Designing a nanobody against a bacterial mRNA interferase

The target, a bacterial mRNA interferase: MSIDPKRGEIWRIDLEPARGAEMKKTRPAVVISRDSIRHLPLRLVVPLTEMQPHFTAQSWKVLITPDANNGLTKLSAADASQVRGVDLSRFTSRIGKLPPATLDDIAAAIALIVDYKPNSILPSAQAR

The starting nanobody, numbered sequentially rather than by an antibody scheme: EVQLVESGGGLVQAGGSLRLSCVASGITIKNDIMAWYRQPPGNERDWVATIYGDKAAYADSVKGRFTVSRDNAKNTLYLQMNSLEPEDTATYYCWDYTRKIWGQGTLVTVSS

All structures and binding effects here are computed estimates that only experiments could confirm.

1. Q: Are the nanobody swaps Thr50Phe and Tyr52Phe expected to enhance or reduce affinity? A: They are expected to reduce it greatly. In the starting binder's CDR2, Thr50 rests against target Pro53 and Thr56 and hydrogen-bonds to the latter, while Tyr52 leans on target Leu75. The variant cannot be placed reliably on the target. A phenyl ring at 50 cannot make that hydrogen bond and may be too large, though either swap could be responsible. The starting sequence remains the working design.

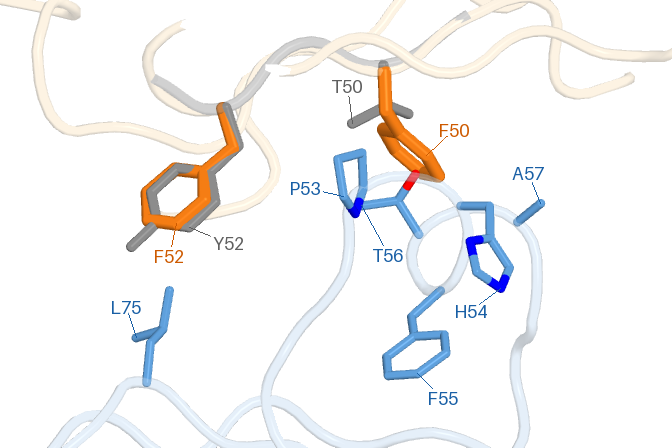
Thr50Phe and Tyr52Phe overlaid on the earlier pose near target Pro53, Thr56 and Leu75, with old side chains gray, new ones orange and target residues blue. Dashes in these pictures mark polar contacts in a single prediction; a bond that most other predictions lack is treated as absent in the text.

2. Q: Would a variant with Tyr97His and Arg99Lys bind less well than the working design? A: No, it is predicted to bind better. In CDR3, Tyr97 contacts target Met51, Thr56 and Leu63, and the smaller histidine keeps Thr56 and Leu63 while letting go of Met51. Neither arginine nor lysine at 99 has a lasting contact with the target, so 97 is the likelier source of the gain, although this design does not separate them. Both swaps carry forward.

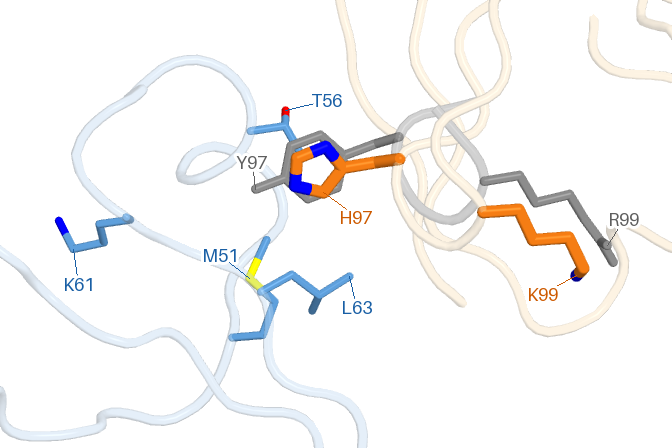
Tyr97His and Arg99Lys, shown with target Met51, Thr56, Lys61 and Leu63.

3. Q: Do Ala56Ser and Ala57His do anything to binding at all? A: Yes, they weaken predicted binding sharply. In CDR2, the binder's Ala56 only grazes target Pro53, while its Ala57 fits against target Pro53 and His54. No dependable complex emerges after the swaps. A histidine ring may be too much for a space that suits a methyl group, but the serine could also contribute.

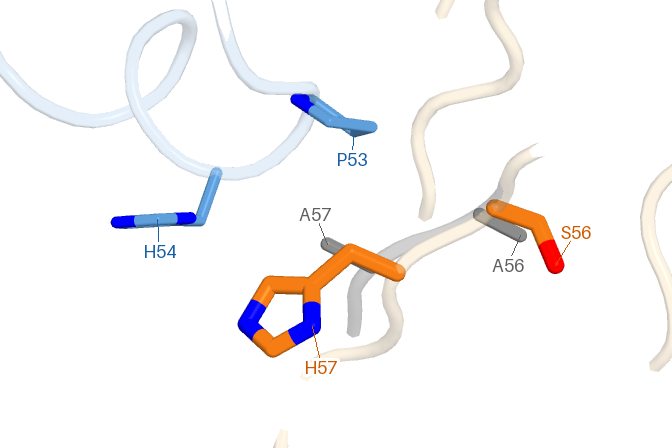
Ala56Ser and Ala57His beside target Pro53 and His54.

4. Q: Could you tell me whether Ile33Met tends to improve or spoil binding? A: It tends to improve it in the predictions. Ile33, in CDR1, touches target Met51, Leu63 and Leu75. Methionine keeps Met51 and trades the leucines for target Pro53 and Thr56, perhaps because its unbranched chain reaches farther. Elsewhere, binder Lys100 gains a salt bridge to target Asp105, so part of the benefit may be indirect. Met33 joins the working design.

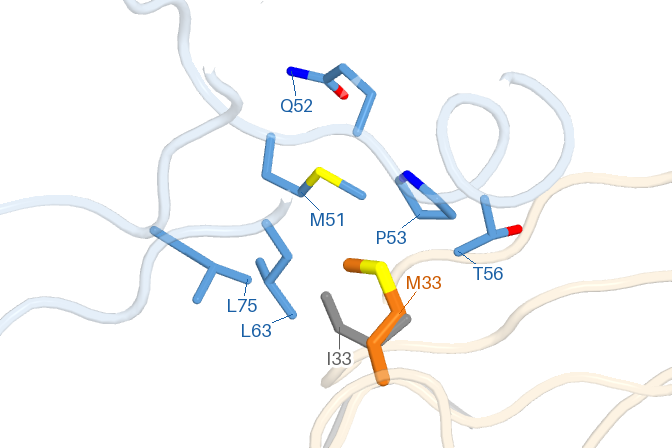
Ile33Met among target Met51, Pro53, Thr56, Leu63 and Leu75.

5. Q: Is Thr50Pro with Lys100Phe expected to raise or lower affinity? A: It is expected to lower it a great deal. In the working design, Thr50 hydrogen-bonds to target Thr56 and the backbone of Pro53, and CDR3's Lys100 pairs with target Asp105. Proline has no hydroxyl and phenylalanine no charge, so neither can preserve those interactions. That is a plausible explanation, but the variant has no trustworthy placement in which to check it.

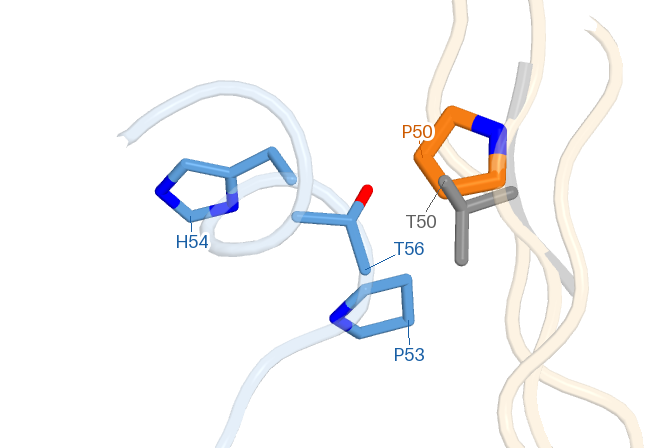
Thr50Pro overlaid on the earlier pose, with target Pro53, His54 and Thr56.

6. Q: Would the His97Tyr variant bind less well than the working design? A: Yes, it is predicted to bind far less well. Binder His97 sits against target Thr56 and Leu63, and restoring tyrosine leaves the nanobody's position on the target uncertain. Because this swap comes alone, it shows a preference for histidine in this background, possibly because the smaller ring is easier to accommodate. His97 stays.

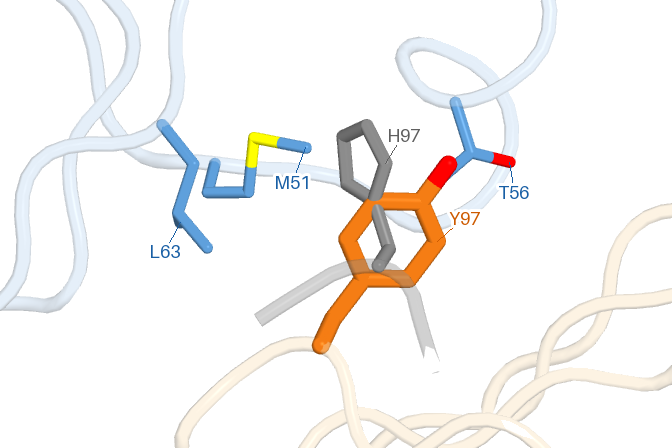
His97Tyr next to target Met51, Thr56 and Leu63.

7. Q: Do Met33Val and Tyr52Met make any difference to binding? A: Yes, they strengthen predicted binding. Valine at 33 gives up target Met51, Pro53 and Thr56 and settles against Leu63. At 52, where tyrosine reaches only target Leu75, methionine also lies along the target's Met51, Gln52 and Pro53. The flexible chain seems to take over surface that position 33 vacates, so the swaps may be complementary, and neither can be credited alone. Both enter the working design.

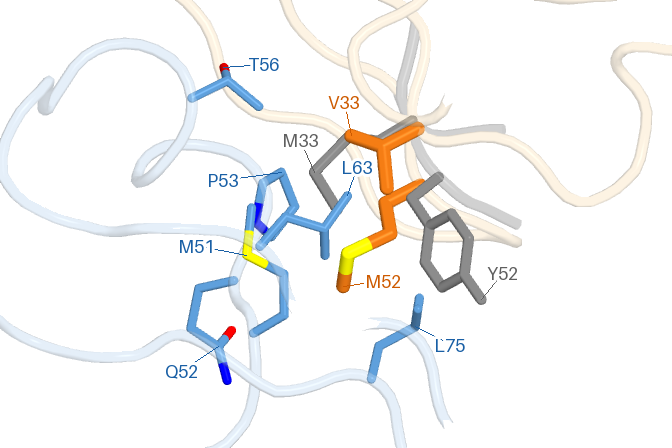
Met33Val and Tyr52Met with target Met51, Gln52, Pro53, Leu63 and Leu75.

8. Q: Do Thr50Tyr and Lys100Tyr tend to improve or spoil binding? A: They are predicted to spoil it badly, and no convincing bound arrangement appears. Tyrosine has a hydroxyl, but carries it at the far end of a ring, probably too distant to replace the bond from binder Thr50 to target Thr56. At 100, it removes the positive charge that pairs with target Asp105.

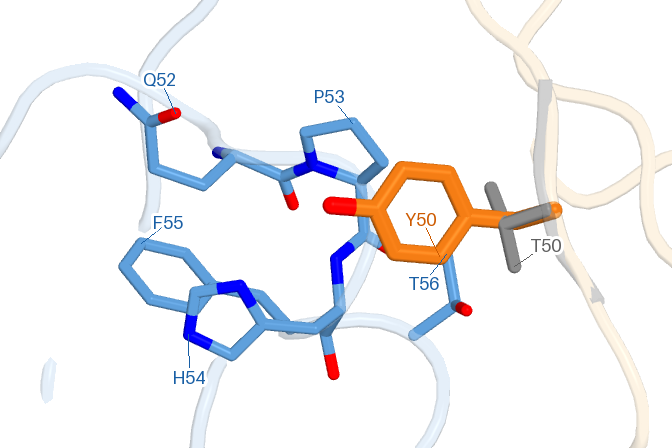
Thr50Tyr overlaid on the earlier pose, beside the target stretch from Gln52 to Thr56.

9. Q: Are Val33Thr and Ala57Ser expected to enhance or reduce affinity? A: They are expected to reduce it. Threonine resembles valine in shape but is more polar, and the contact with target Leu63 fades to a light brush with Leu63 and Thr56. Ser57 still meets target Pro53 and His54, but nearby binder Lys55 loses its contact with Pro53. Added hydroxyls may be a poor match for this largely nonpolar surface.

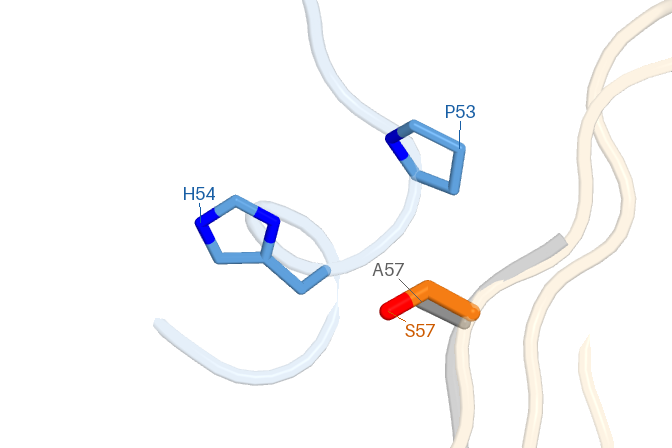
Ala57Ser beside target Pro53 and His54.

10. Q: Would a design with Thr50Gly and Lys100Trp bind less well than the working design? A: Yes, its computed binding is much weaker. Glycine loses the hydrogen bond to target Thr56 and hardly reaches it or Pro53. Trp100 exchanges the salt bridge with target Asp105 for contact with Val62. Elsewhere, binder Ala35 meets target Thr56, binder Thr98 meets target Leu63, and binder His97 leaves Leu63 and hydrogen-bonds to the backbone of target Lys61. These new contacts apparently fail to make up for the lost ones.

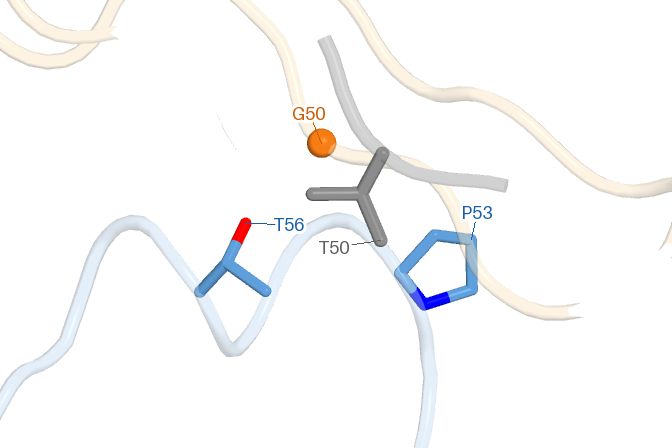
Thr50Gly with target Pro53 and Thr56.

11. Q: Do Ala56Val and Thr98Tyr affect binding at all? A: Yes, they weaken modelled binding greatly. Binder position 56 skims target Pro53 with either side chain. In CDR3, Thr98 lies just within reach of target Leu63 and Thr65, whereas tyrosine presses against Thr65. The contacts alone do not explain the loss.

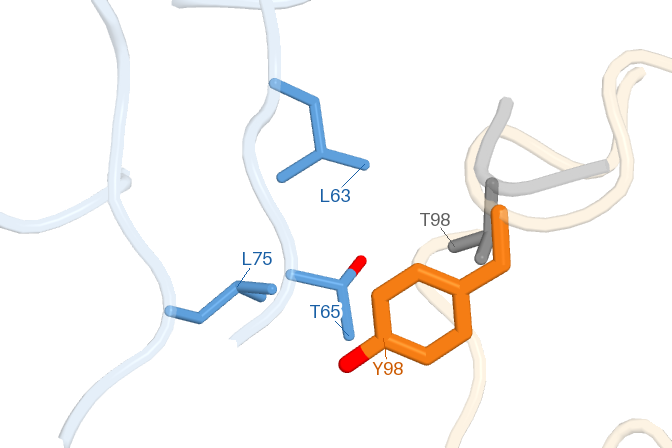
Thr98Tyr near target Leu63, Thr65 and Leu75.

12. Q: Can you say whether Val33Ile with His97Tyr tends to help or harm binding? A: It tends to harm predicted binding. Both swaps restore starting residues. Ile33 keeps target Leu63, Tyr97 keeps target Thr56 and Leu63, and each adds target Met51. However, binder Met52 comes away from target Leu75, which suggests that the extra bulk disturbs the neighbouring fit.

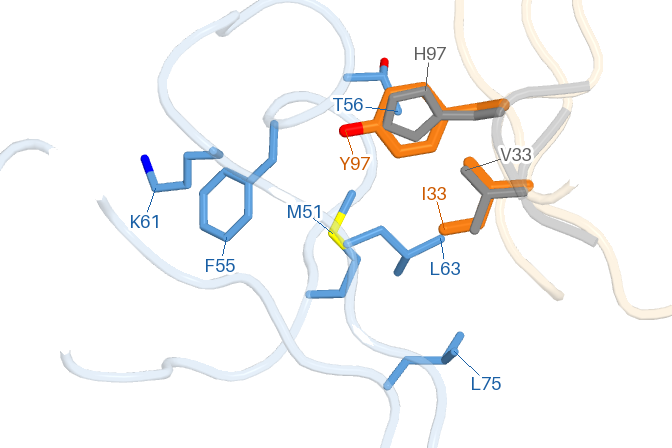
Val33Ile and His97Tyr among target Met51, Thr56, Leu63 and Leu75.

13. Q: Is Ala56Ile expected to be affinity-enhancing or affinity-reducing? A: It is expected to be neither. Isoleucine, like alanine, makes only glancing contact with target Pro53. This binder position appears to have room for a larger hydrophobic group but little for it to grip. The working design keeps Ala56.

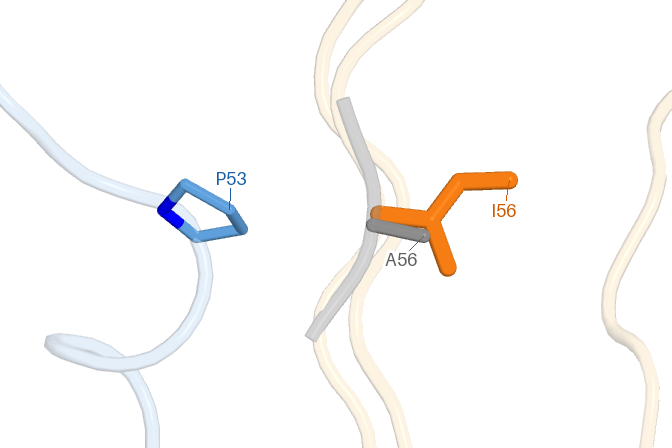
Ala56Ile beside target Pro53.

14. Q: Would a variant carrying His97Asp and Lys100Leu bind less well than the working design? A: Yes, far less well by prediction, and with no clearly defined complex. Aspartate puts a negative charge where the binder's histidine ring meets target Thr56 and the hydrophobic Leu63. Leucine at 100 cannot form a salt bridge with target Asp105. Either change could be costly.

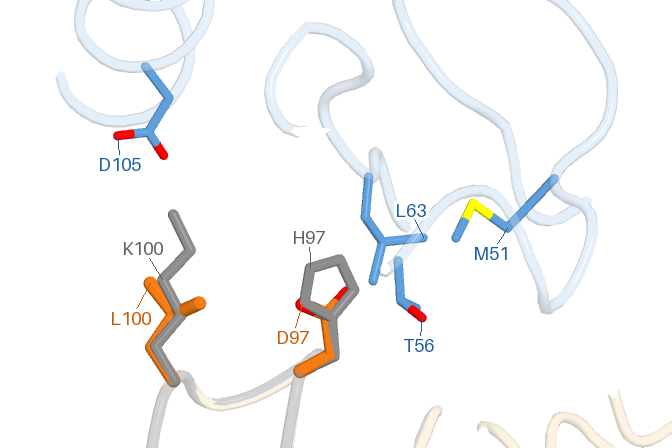
His97Asp and Lys100Leu overlaid on the earlier pose, with target Met51, Thr56, Leu63 and Asp105.

15. Q: Do Ala56Ser and Thr98Tyr do anything to binding? A: Yes, they are computed to weaken it severely. Ser56 stays at the fringe of target Pro53. Tyr98 makes fuller contact than threonine with target Leu63 and Thr65, while binder Val33 loses Leu63. Both designs containing Tyr98 fare poorly, and position 56 tolerates isoleucine, so the tyrosine is the main suspect, though it has not been tested alone.

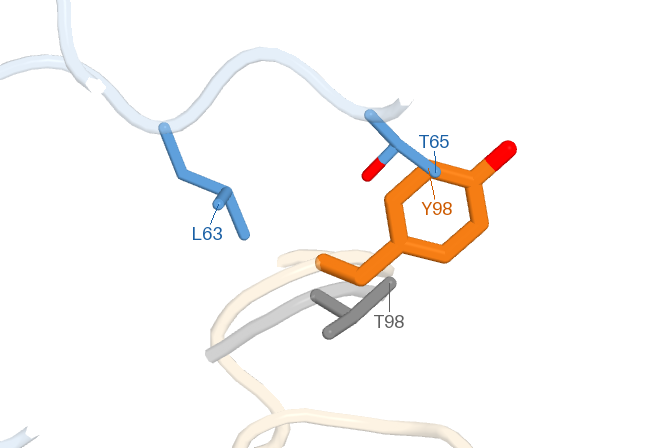
Thr98Tyr with target Leu63 and Thr65.

16. Q: Could you tell me whether Ala57Leu and His97Asn tend to improve or spoil binding? A: They are expected to spoil it by a wide margin. Leucine may crowd target Pro53 and His54, where the binder's alanine fits, and asparagine offers target Thr56 and Leu63 a polar amide in place of a ring. Both ideas rest on the old contacts, since the variant's placement is too uncertain to interpret.

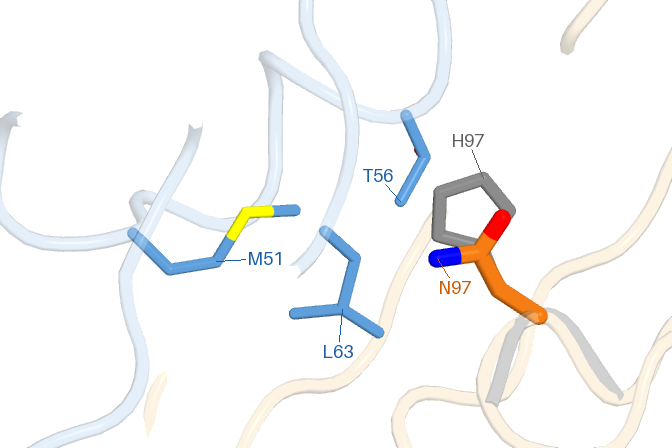
His97Asn overlaid on the earlier pose near target Met51, Thr56 and Leu63.

17. Q: With Val33 and Met52 now in the binder, is His97Tyr alone expected to raise or lower affinity? A: It is expected to lower it steeply. Tyrosine keeps target Thr56 and Leu63, adds Met51 and hydrogen-bonds to the backbone of Lys61, yet binder Val33 loses its hold on Leu63. A side chain can thus gain contacts while the design as a whole suffers. The milder loss in design 12, with Ile33, suggests that binder positions 33 and 97 influence each other.

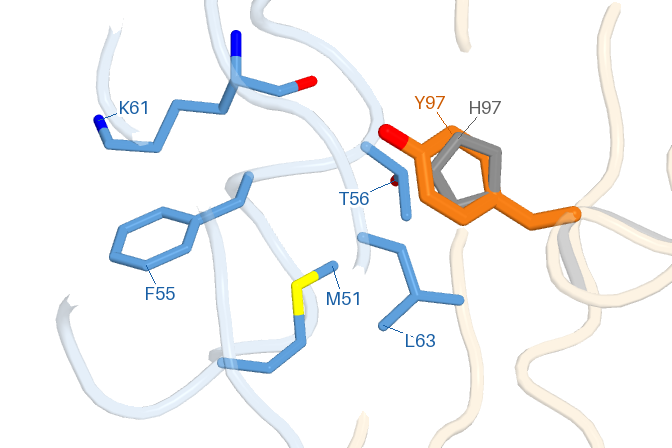
His97Tyr with target Met51, Thr56, Lys61 and Leu63.

18. Q: Would the Ala57Val variant bind less well than the working design? A: Yes, its predicted binding is far weaker. Valine touches target Pro53 and His54 just as alanine does, so the contacts give no direct explanation. A tight space is a reasonable inference, since the designs with serine, histidine or leucine here also lose ground.

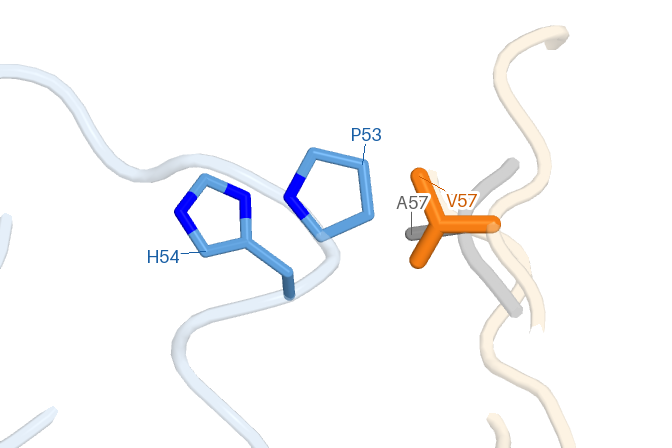
Ala57Val next to target Pro53 and His54.

19. Q: Do Thr50Phe and Met52His change binding at all? A: Yes, they are predicted to weaken it greatly, leaving no reliable picture of the complex. Phenylalanine again removes the hydroxyl that bonds to target Thr56. Histidine is stiffer and more polar than methionine and may be unable to follow the surface formed by target Met51, Gln52, Pro53 and Leu75. Neither swap is kept.

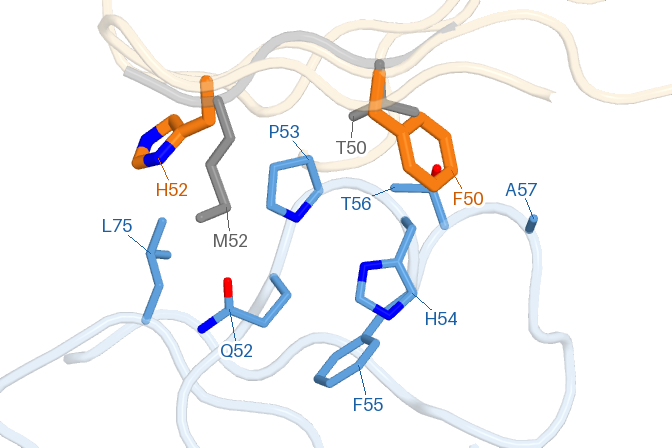
Thr50Phe and Met52His overlaid on the earlier pose, with target Gln52, Pro53, Thr56 and Leu75.

The best design overall is design 7: EVQLVESGGGLVQAGGSLRLSCVASGITIKNDVMAWYRQPPGNERDWVATIMGDKAAYADSVKGRFTVSRDNAKNTLYLQMNSLEPEDTATYYCWDHTKKIWGQGTLVTVSS

It differs from the start by Ile33Val, Tyr52Met, Tyr97His and Arg99Lys. It is predicted to bind far better, and its interface is modelled with confidence.

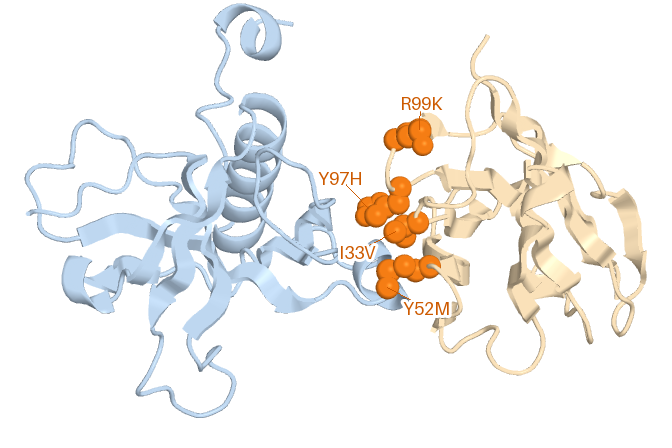
The whole final complex, with the target pale blue, the binder pale orange and the side chains that differ from the start as orange spheres.

So what does this target want from a binder? The predictions favor small side chains against the target's helical Pro53, His54 and Thr56. Binder Thr50 supplies a close fit and a hydrogen bond to Thr56, and every design replacing it does far worse, though always alongside a second swap. Binder Ala57 fits against Pro53 and His54, with Lys55 also resting on Pro53. From the framework, Tyr37 hydrogen-bonds to the backbone of target Thr56, and Trp47 covers target His54 and Ala57. Tyr37, Trp47 and Lys55 are never varied, so their importance is inferred from structure alone.

Around the target's hydrophobic Met51, Leu63 and Leu75, the favored binder combination is a flexible methionine at 52, a compact valine at 33 and the modest ring of histidine at 97. A positive charge at 100, facing target Asp105, also looks worth keeping, although no design isolates it. Binder positions 56 and 99 have little or no direct contact.

The predictions argue against rings or glycine at binder position 50, anything larger than alanine at 57, tyrosine at 97, and probably tyrosine at 98. On this surface, a bigger side chain that reaches more of the target often fares worse than a smaller one that leaves room for its neighbours.